# A nanobody interface on an actinomycete nucleic acid-binding protein

The nanobody covers a mixed surface on its target, a nucleic acid-binding protein from Actinomycetes. This surface takes in a helix bearing aromatic side chains, a loop rich in aromatics and prolines, and a largely nonpolar face formed by strands.

Target sequence: MGAARYDLPEPDAFTRPYWAAAAEGRLLIRRCADCGRAHHYPREFCPYCWSERVGWEEASGRATLYTWSTVHRNDLPPFGERTPYTAAVVDLAEGPRMMTQVVECAEAELAAGMPLRVTFREGNPVFGPEGESRS

Starting nanobody sequence: EVQLVESGGGVVQPGRSLRLSCAASGFTISDYLMSWVRQAPGKGLEWIGDIDTLGVTEYNPSLKSLVTISRDDSTNTLYLQMNSLRAEDTAIYYCAKFTFTPREYSTLWGKGTLVTVSS

The predicted pose of the binder on its target:
């Protein structure tokens, strides 16, 4: 009789390595052992090939800015106390795209393709300009 | 309260197009990573694609030329456009909302909508 299903780990056990690493200033990504592709948002199966052979890997923390938007929440939700902020999508050096925020950068200075490096605020990975990379 | 309801499934002939809808209530879809996933009979889940909070889409490379994900923020609805349907596209199609924060890792799934591609 086929209970041919794989049991999923409990949610807190599944993501605990990610948040533990973040608390230590390290960004983890998921790497599929079958197709070799990486992804950021952790999943129990590889989103590209459905493999269960997916493990954690430490990313370099380097990225480039793909796109962004300054989020200005008006008075609708009670969360307006965190506005304005720069919501962003970045391309990690390892390949995956990641939803995040850009910090320590004026909106006028943001440019697609600009180099970024991960930093951590309250245990959350966010990205700022990669320092001394002028000309 | 918080729910996702897929619609637009049914029986469709090969070669035709079909648009699926996912109506969300209890949250704003543009605040989250939203996904389409399908499961064909006897097979595992297959990721179709995502749309993120900035409207950036990503697709399973094997499906990229056949599908388009979009959303309408005014109706809080996620869409999946599928073109050139084939018999192997027969599956239950789910939309999903992902939450990934230090306080919560969860996935909200709809009940799914069945698409049968059959002559």
């Amino acid at each position: 009789m086929g209970a041919a299903r794989y049991d999923l780990p409990e949610p807190d056990a599944f993501t605990r390595p990610y948040w533990a690493a973040a608390a230590e200033g390290r960004l983890l990504i998921r790497r599929c052992a079958d197709c070799g592709r990486a992804h950021h948002y952790p999943r129990e199966f590889c989103p590209y090939c459905w493999s269960e052979r997916v493990g954690w890997e430490e990313a370099s923390g380097r990225a480039t800015l793909y796109t962004w938007s300054t989020v200005h929440r008006n008075d609708l939700p009670p969360f307006g106390e965190r506005t304005p902020y720069t919501a962003a999508v970045v391309d990690l050096a390892e390949g995956p795209r990641m939803m995040t925020q850009v910090v320590e950068c004026a909106e006028a200075e943001l440019a697609a393709g600009m180099p970024l490096r991960v930093t951590f605020r309250e245990g959350n990975p966010v990205f700022g300009p990669e320092g001394e990379s002028r000309s | 309260e918080v729910q996702l309801v897929e619609s637009g499934g049914g029986v469709v002939q090969p070669g035709r197009s079909l648009r699926l809808s996912c109506a969300a209530s209890g949250f704003t879809i543009s605040d989250y990573l939203m996904s389409w996933v399908r499961q064909a009979p006897g097979k595992g889940l297959e990721w179709i694609g995502d749309i993120d909070t900035l409207g950036v889409t990503e697709y399973n490379p094997s499906l990229k030329s056949l599908v388009t994900i979009s959303r309408d923020d005014s109706t809080n609805t996620l869409y999946l456009q599928m073109n050139s349907l084939r018999a192997e596209d027969t599956a239950i199609y789910y939309c999903a909302k992902f939450t990934f924060t230090p306080r919560e890792y969860s996935t909200l799934w709809g009940k799914g909508t069945l698409v049968t591609v059959s002559s």

All structures and effects described here are computed, and none has been confirmed by experiment. Residues are numbered sequentially along each chain, without an antibody scheme. Each design is made from, and compared with, the current lead, which is initially the starting nanobody.

## The CDR3 loop and its neighbours

The first design combines threonine 53 to asparagine with phenylalanine 100 to threonine, and predicted affinity decreases sharply. In the current lead, Thr53 of CDR2 rests on target Met99, while Phe100 of CDR3 lies among target Thr15, Tyr18, Trp19, Tyr41 and Pro42. The variant cannot be placed reliably. Losing a large ring from this aromatic pocket is a plausible cause, although the edit at position 53 may contribute.

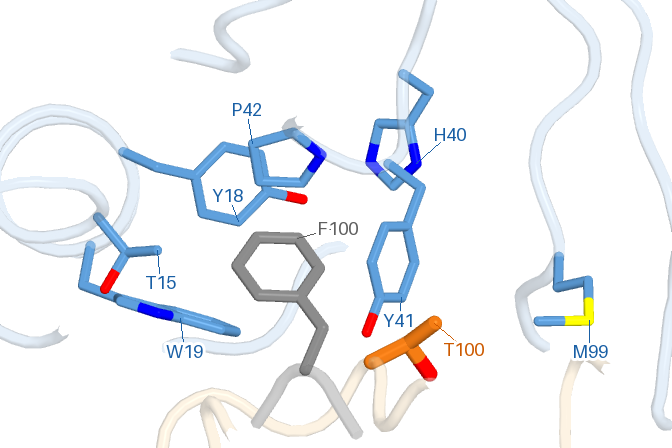
Phenylalanine 100 to threonine is overlaid on the earlier pose, with the old side chain gray, the new one orange and target residues, including Tyr18, Trp19 and Tyr41, blue. Throughout, dashed lines are the polar contacts of just the one model drawn; the text goes by what most predictions agree on, which may be fewer bonds.

With threonine 53 to glutamate and phenylalanine 98 to tryptophan, predicted affinity is about the same. Glu53 keeps the contact with target Met99, and Trp98 stays against target Arg43 but loses target Tyr41. The larger side chains seem tolerated without benefit, and neither is kept.

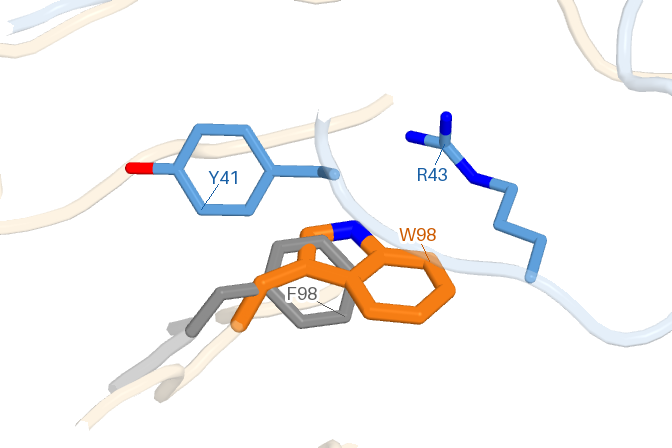
Phenylalanine 98 to tryptophan is shown beside target Tyr41 and Arg43.

Changing leucine 33 to lysine and phenylalanine 98 to methionine also leaves predicted affinity essentially level. In CDR1, Lys33 gives up the leucine's packing against target Tyr41 and Met99, while Met98 holds target Tyr41 but not Arg43. A new backbone hydrogen bond between binder Ser106 and target Tyr41 may offset these losses. The current lead stays.

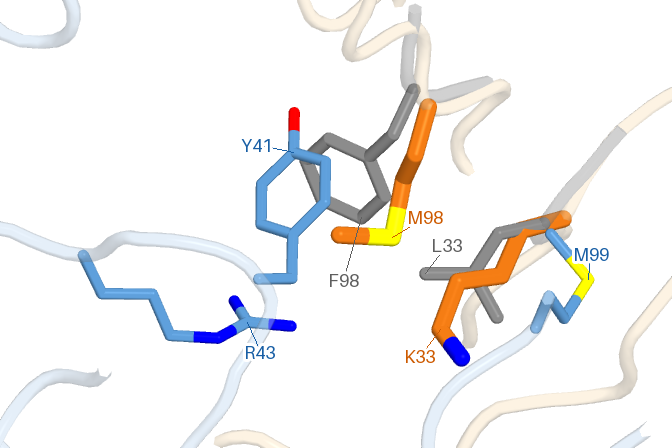
Phenylalanine 98 to methionine and leucine 33 to lysine appear with target Tyr41, Arg43 and Met99.

A design carrying threonine 101 to phenylalanine and proline 102 to leucine is predicted to bind far worse. Before the edits, Thr101 only grazes target Trp19 and Pro102 packs against it. No dependable pose emerges afterwards, so crowding by the new ring or a reshaped CDR3 can only be suspected.

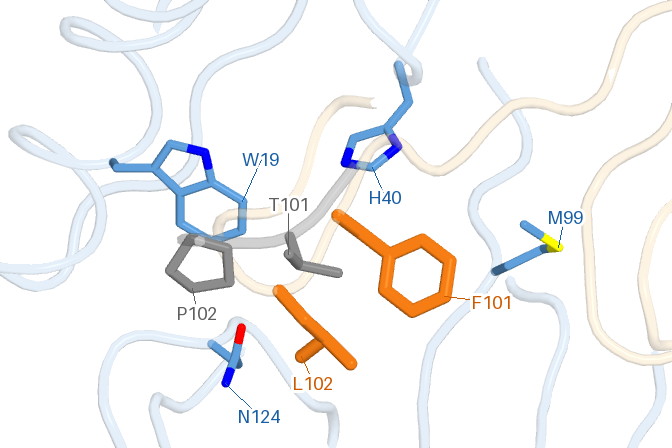
Proline 102 to leucine and threonine 101 to phenylalanine are overlaid on the earlier pose near target Trp19, His40 and Asn124.

Predicted affinity increases with phenylalanine 98 to tyrosine and proline 102 to methionine. Tyr98 keeps a ring against target Tyr41 and trades packing on target Arg43 for a hydrogen bond to the backbone of target Pro42. The longer, flexible Met102 reaches target Gly123 as well as Trp19, and binder Val56 gains target Arg97. Either edit could account for the gain, and both enter the current lead.

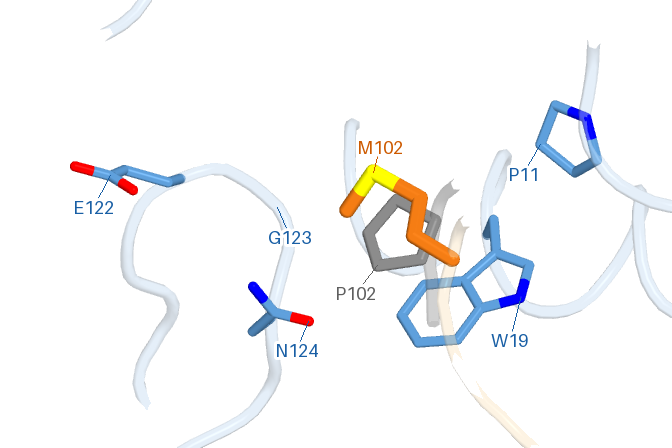
Proline 102 to methionine is shown with target Trp19, Glu122, Gly123 and Asn124.

Editing phenylalanine 100 to methionine and methionine 102 to proline causes a large decrease in predicted affinity. Met100 still occupies the aromatic pocket, but the pose shifts, Pro102 falls short of target Gly123, and binder Tyr98 loses its hydrogen bond to target Pro42. A flexible chain may fill the pocket less well than a flat ring, though the pairing prevents a firm attribution.

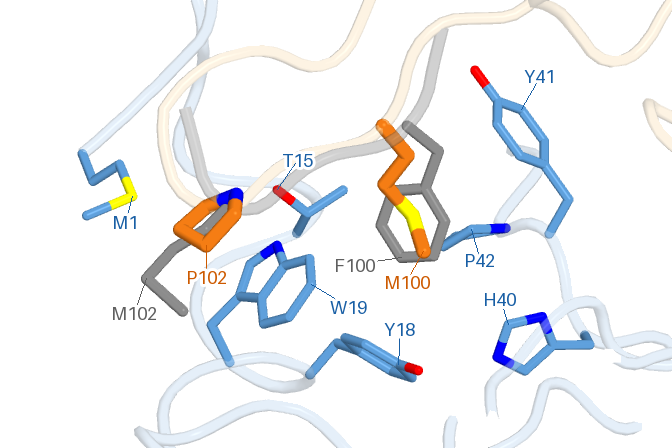
Phenylalanine 100 to methionine and methionine 102 to proline appear with target Thr15, Tyr18, Trp19 and Pro42.

Leucine 33 to isoleucine, together with tyrosine 98 to methionine, makes little difference to predicted affinity. Ile33 keeps target Met99 but loses Tyr41, and Met98 packs against that tyrosine without bonding to target Pro42. Other CDR3 residues may compensate: Thr99 gains a backbone hydrogen bond to target Tyr41, and Phe100 adds target His40 and Tyr41. Neither edit is carried forward.

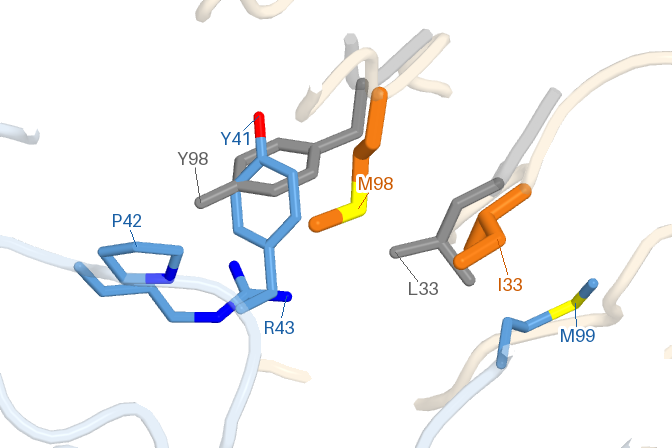
Tyrosine 98 to methionine and leucine 33 to isoleucine are drawn beside target Tyr41, Pro42 and Met99.

After leucine 33 to serine and methionine 102 to valine, the nanobody is predicted to bind much worse. Both edits shorten side chains that pack in the current lead, Leu33 on target Tyr41 and Met99, and Met102 on target Trp19 and Gly123. The new pose is too uncertain to interpret. Since an earlier design tolerates losing the Leu33 contacts, the branched valine may be distorting CDR3, but this is conjecture.

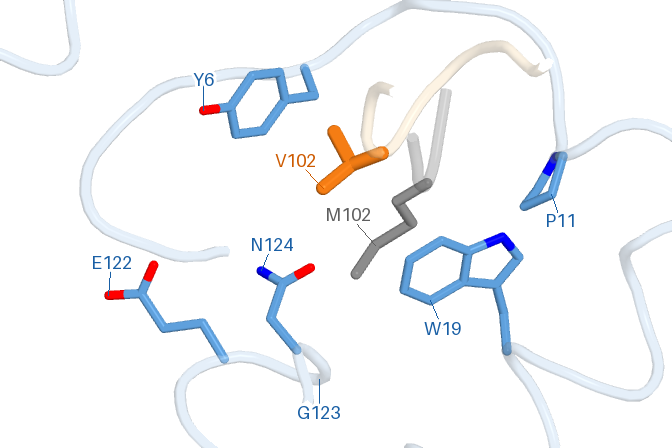
Methionine 102 to valine is overlaid on the earlier pose near target Trp19 and Gly123.

## The strand face and the rim of the pocket

Threonine 28 to serine and aspartate 52 to methionine give a design that is predicted to bind better. Position 28 in CDR1 has no lasting target contact with either residue. In CDR2, Asp52 meets only target Met99, whereas Met52 spans target Val89, Arg97 and Met99. A nonpolar chain plausibly suits this face better than a carboxylate, which is costly to remove from water, although the edit is not tested alone. Elsewhere, binder Glu58 gains target Arg97, binder Phe100 gains target Tyr41, and binder Tyr98 loses its hydrogen bond. Both edits join the current lead.

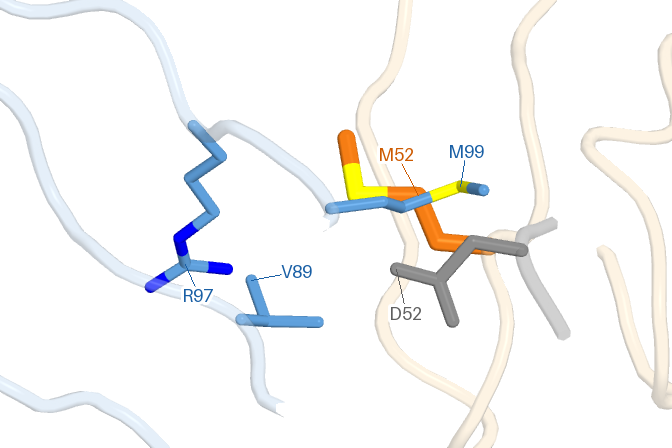
Aspartate 52 to methionine is shown against target Val89, Arg97 and Met99.

Reverting methionine 52 to aspartate and methionine 102 to proline decreases predicted affinity steeply. Position 52 loses target Val89 and Arg97, position 102 loses target Gly123, and binder Glu58 no longer packs on target Arg97. Binder Ser28 is still present and does not prevent the decline, which is consistent with Met52 driving the preceding gain.

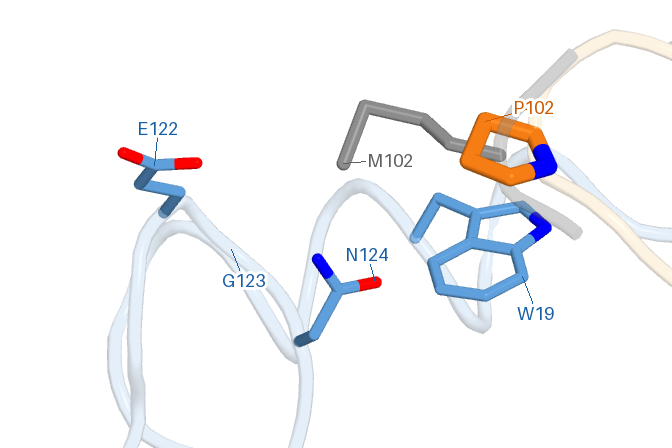
Methionine 102 to proline appears beside target Trp19, Glu122 and Gly123.

The design with aspartate 31 to leucine and leucine 33 to tyrosine is predicted to bind worse. Leu31 just brushes target Met99, where the aspartate has no stable contact, and Tyr33 keeps the leucine's partners, target Tyr41 and Met99. Binder Thr99 and Ser106 even gain backbone hydrogen bonds to target Tyr41, so the contacts do not explain the decrease.

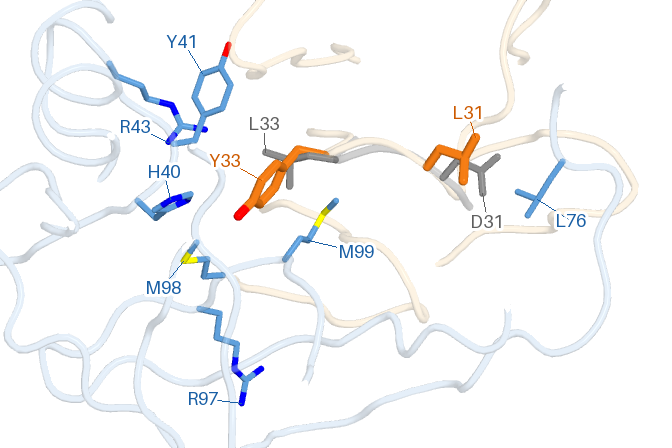
Leucine 33 to tyrosine and aspartate 31 to leucine are drawn with target Tyr41, Arg43 and Met99.

## The aromatic pocket

Predicted affinity decreases greatly with phenylalanine 100 to tyrosine and threonine 101 to serine. Tyr100 remains in the pocket but loses target Thr15. Thr101 makes a backbone hydrogen bond to target Trp19 in the current lead, whereas Ser101 only skims target Trp19 and Asn124. The pocket may accommodate a hydroxyl poorly, or the lost bond may be responsible.

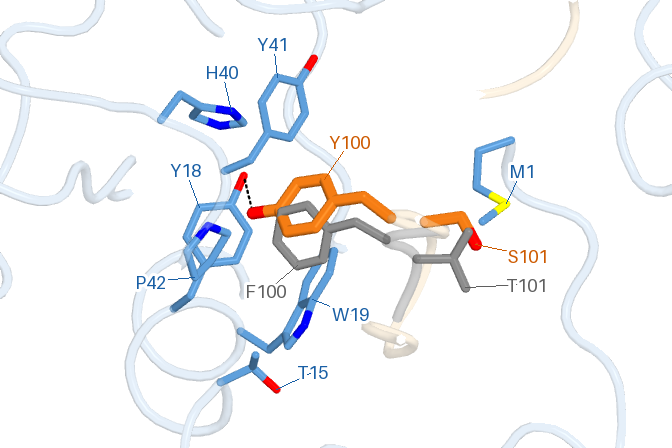
Phenylalanine 100 to tyrosine and threonine 101 to serine appear among target Thr15, Tyr18, Trp19 and His40.

Pairing phenylalanine 100 to isoleucine with serine 106 to tryptophan likewise brings a large decrease in predicted affinity. Ile100 loses target Thr15 and His40, and binder Met102 comes away from target Trp19 and Gly123. Trp106 merely exchanges a glancing contact with target Tyr41 for one with target Leu8. This suggests that hydrophobicity alone is insufficient at position 100 and that shape also matters.

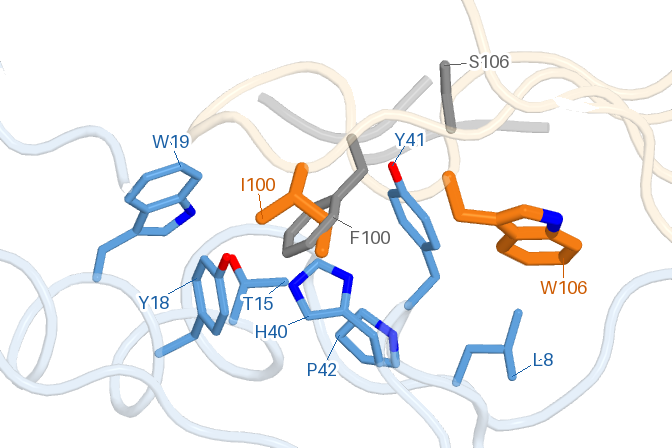
Phenylalanine 100 to isoleucine and serine 106 to tryptophan are shown with target Leu8, Thr15, Trp19 and His40.

With tyrosine 98 to phenylalanine and methionine 102 to proline, the nanobody is predicted to bind about as well as the current lead. Phe98 keeps target Tyr41, Pro102 keeps target Trp19 but loses Gly123, and binder Thr99 gains a backbone hydrogen bond to target Tyr41. These edits undo an earlier favorable pair, whose benefit therefore seems to depend on context, perhaps fading once Met52 is present. Tyr98 and Met102 remain in the current lead.

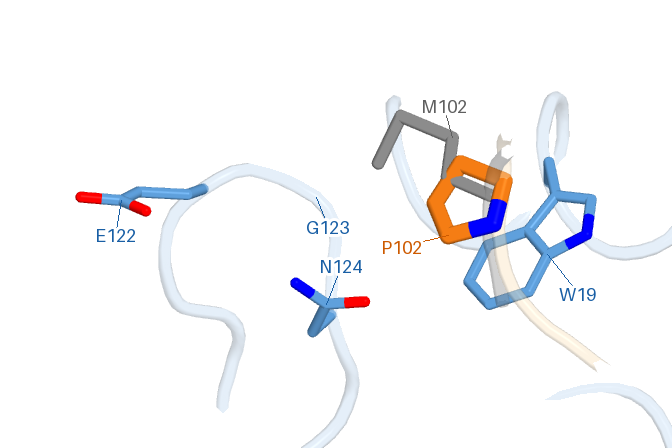
Methionine 102 to proline is drawn near target Trp19, Gly123 and Asn124.

Threonine 53 to leucine plus phenylalanine 100 to methionine decreases predicted affinity. Leu53 extends the contact with target Met99 to Ala87, Ala88 and Val89, while Met100 loses target His40. Binder Thr99 and Ser106 gain backbone hydrogen bonds to target Tyr41. Removing the ring probably costs more than these additions return.

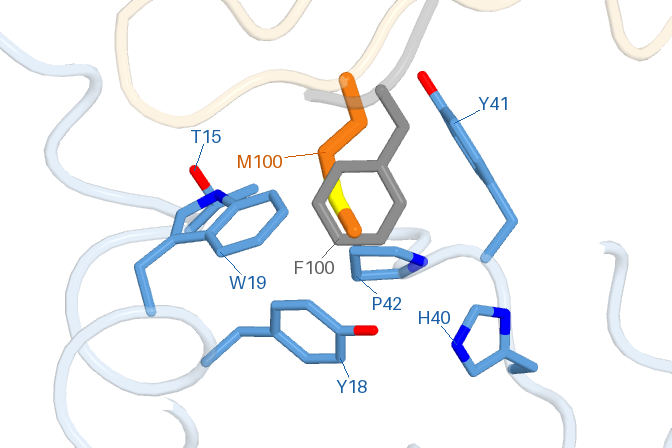
Phenylalanine 100 to methionine is shown among target Tyr18, Trp19, His40 and Tyr41.

## CDR2 along the strands

A design with leucine 54 to valine and phenylalanine 100 to threonine is predicted to bind far worse. In the current lead, Leu54 lies on target Thr67, Trp68 and Ala88, and Phe100 fills the pocket. The variant has no trustworthy pose. The other design containing Thr100 behaves the same way, so little can be concluded about Val54.

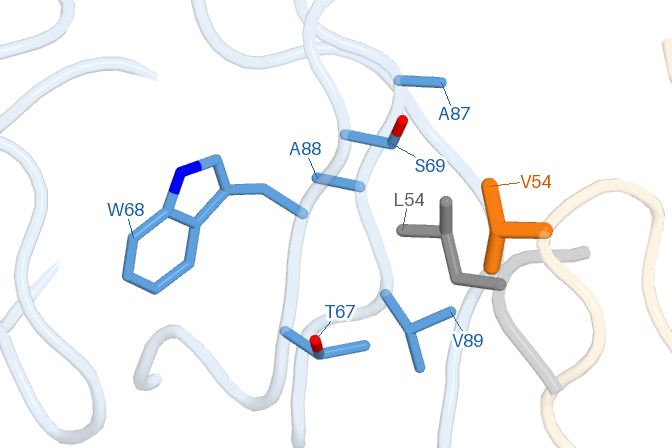
Leucine 54 to valine appears with target Thr67, Trp68, Ser69 and Ala88.

Changing threonine 53 to isoleucine and arginine 103 to serine increases predicted affinity. Ile53 packs against target Met99 as the threonine does, position 103 holds no steady contact before or after, and binder Leu54 exchanges target Ala88 for Ser69. Isoleucine keeps threonine's branching without its hydroxyl, which may suit a methionine partner. The contacts change little, however, and removing the arginine's charge could also matter. Both edits pass into the current lead.

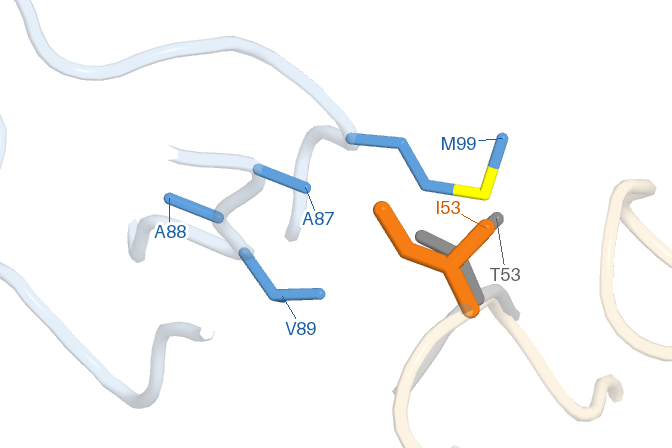
Threonine 53 to isoleucine is shown beside target Ala87, Ala88, Val89 and Met99.

Valine 56 to glutamate and glutamate 58 to leucine together decrease predicted affinity sharply. Val56 sits against target Tyr66, Val89 and Arg97, whereas Glu56 meets target Tyr66 and Thr67 and forms no salt bridge with the arginine. Position 58 keeps a faint contact with target Tyr48 but loses one with Arg97, and binder Thr57 loses its backbone hydrogen bond to that arginine. Placing a charge on a nonpolar patch and disengaging from target Arg97 are likely causes.

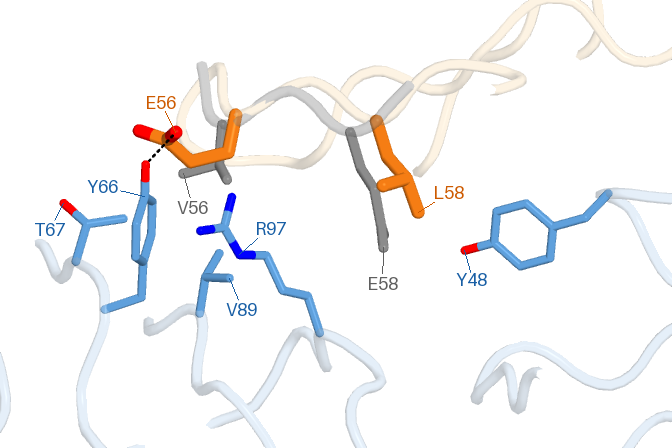
Valine 56 to glutamate and glutamate 58 to leucine are drawn with target Tyr48, Tyr66, Val89 and Arg97.

## The whole interface

The best design overall carries Ser28, Met52, Ile53, Tyr98, Met102 and Ser103. It is predicted to bind far better than the starting nanobody, and its interface is modelled with confidence.

Final nanobody sequence: EVQLVESGGGVVQPGRSLRLSCAASGFSISDYLMSWVRQAPGKGLEWIGDIMILGVTEYNPSLKSLVTISRDDSTNTLYLQMNSLRAEDTAIYYCAKYTFTMSEYSTLWGKGTLVTVSS

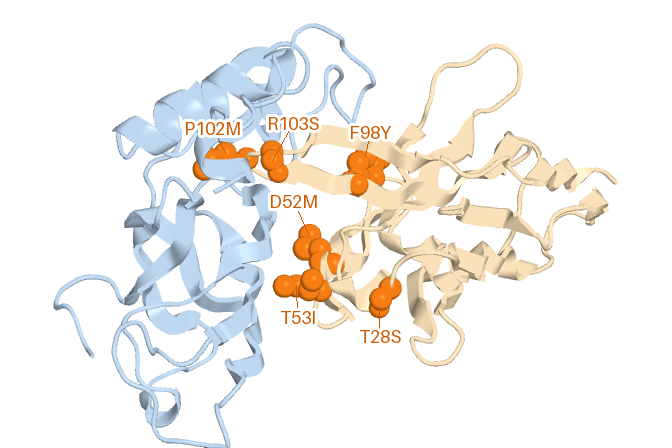
The final complex shows the target in pale blue and the binder in pale orange, with side chains that differ from the start as orange spheres.

The predictions favor phenylalanine at binder position 100, in the pocket formed by target Thr15, Tyr18, Trp19, His40, Tyr41 and Pro42. Every design that substitutes threonine, methionine, isoleucine or tyrosine there is predicted to bind worse, though each includes a second edit. On the strands, the predictions favor a nonpolar CDR2 surface: Met52, Ile53 and Val56 around target Val89, Arg97 and Met99, and Leu54 along target Thr67 to Ser69.

Binder position 98 accepts aromatic residues or methionine, and position 102 accepts methionine or, in some contexts, proline beside target Trp19. Several unedited binder residues also support the modelled interface: Asp50 forms a salt bridge with target Arg43, Trp47 covers target Pro47 and Tyr48, and Tyr105 lies on the helix while hydrogen bonding to the backbone of target Pro42.

Besides replacing Phe100, the changes to avoid are acidic residues at binder positions 52 and 56 and, more tentatively, replacing Thr101 or putting leucine or valine at position 102. Overall, the predictions favor an intact phenyl ring in the aromatic pocket, supported by close nonpolar packing across the strands.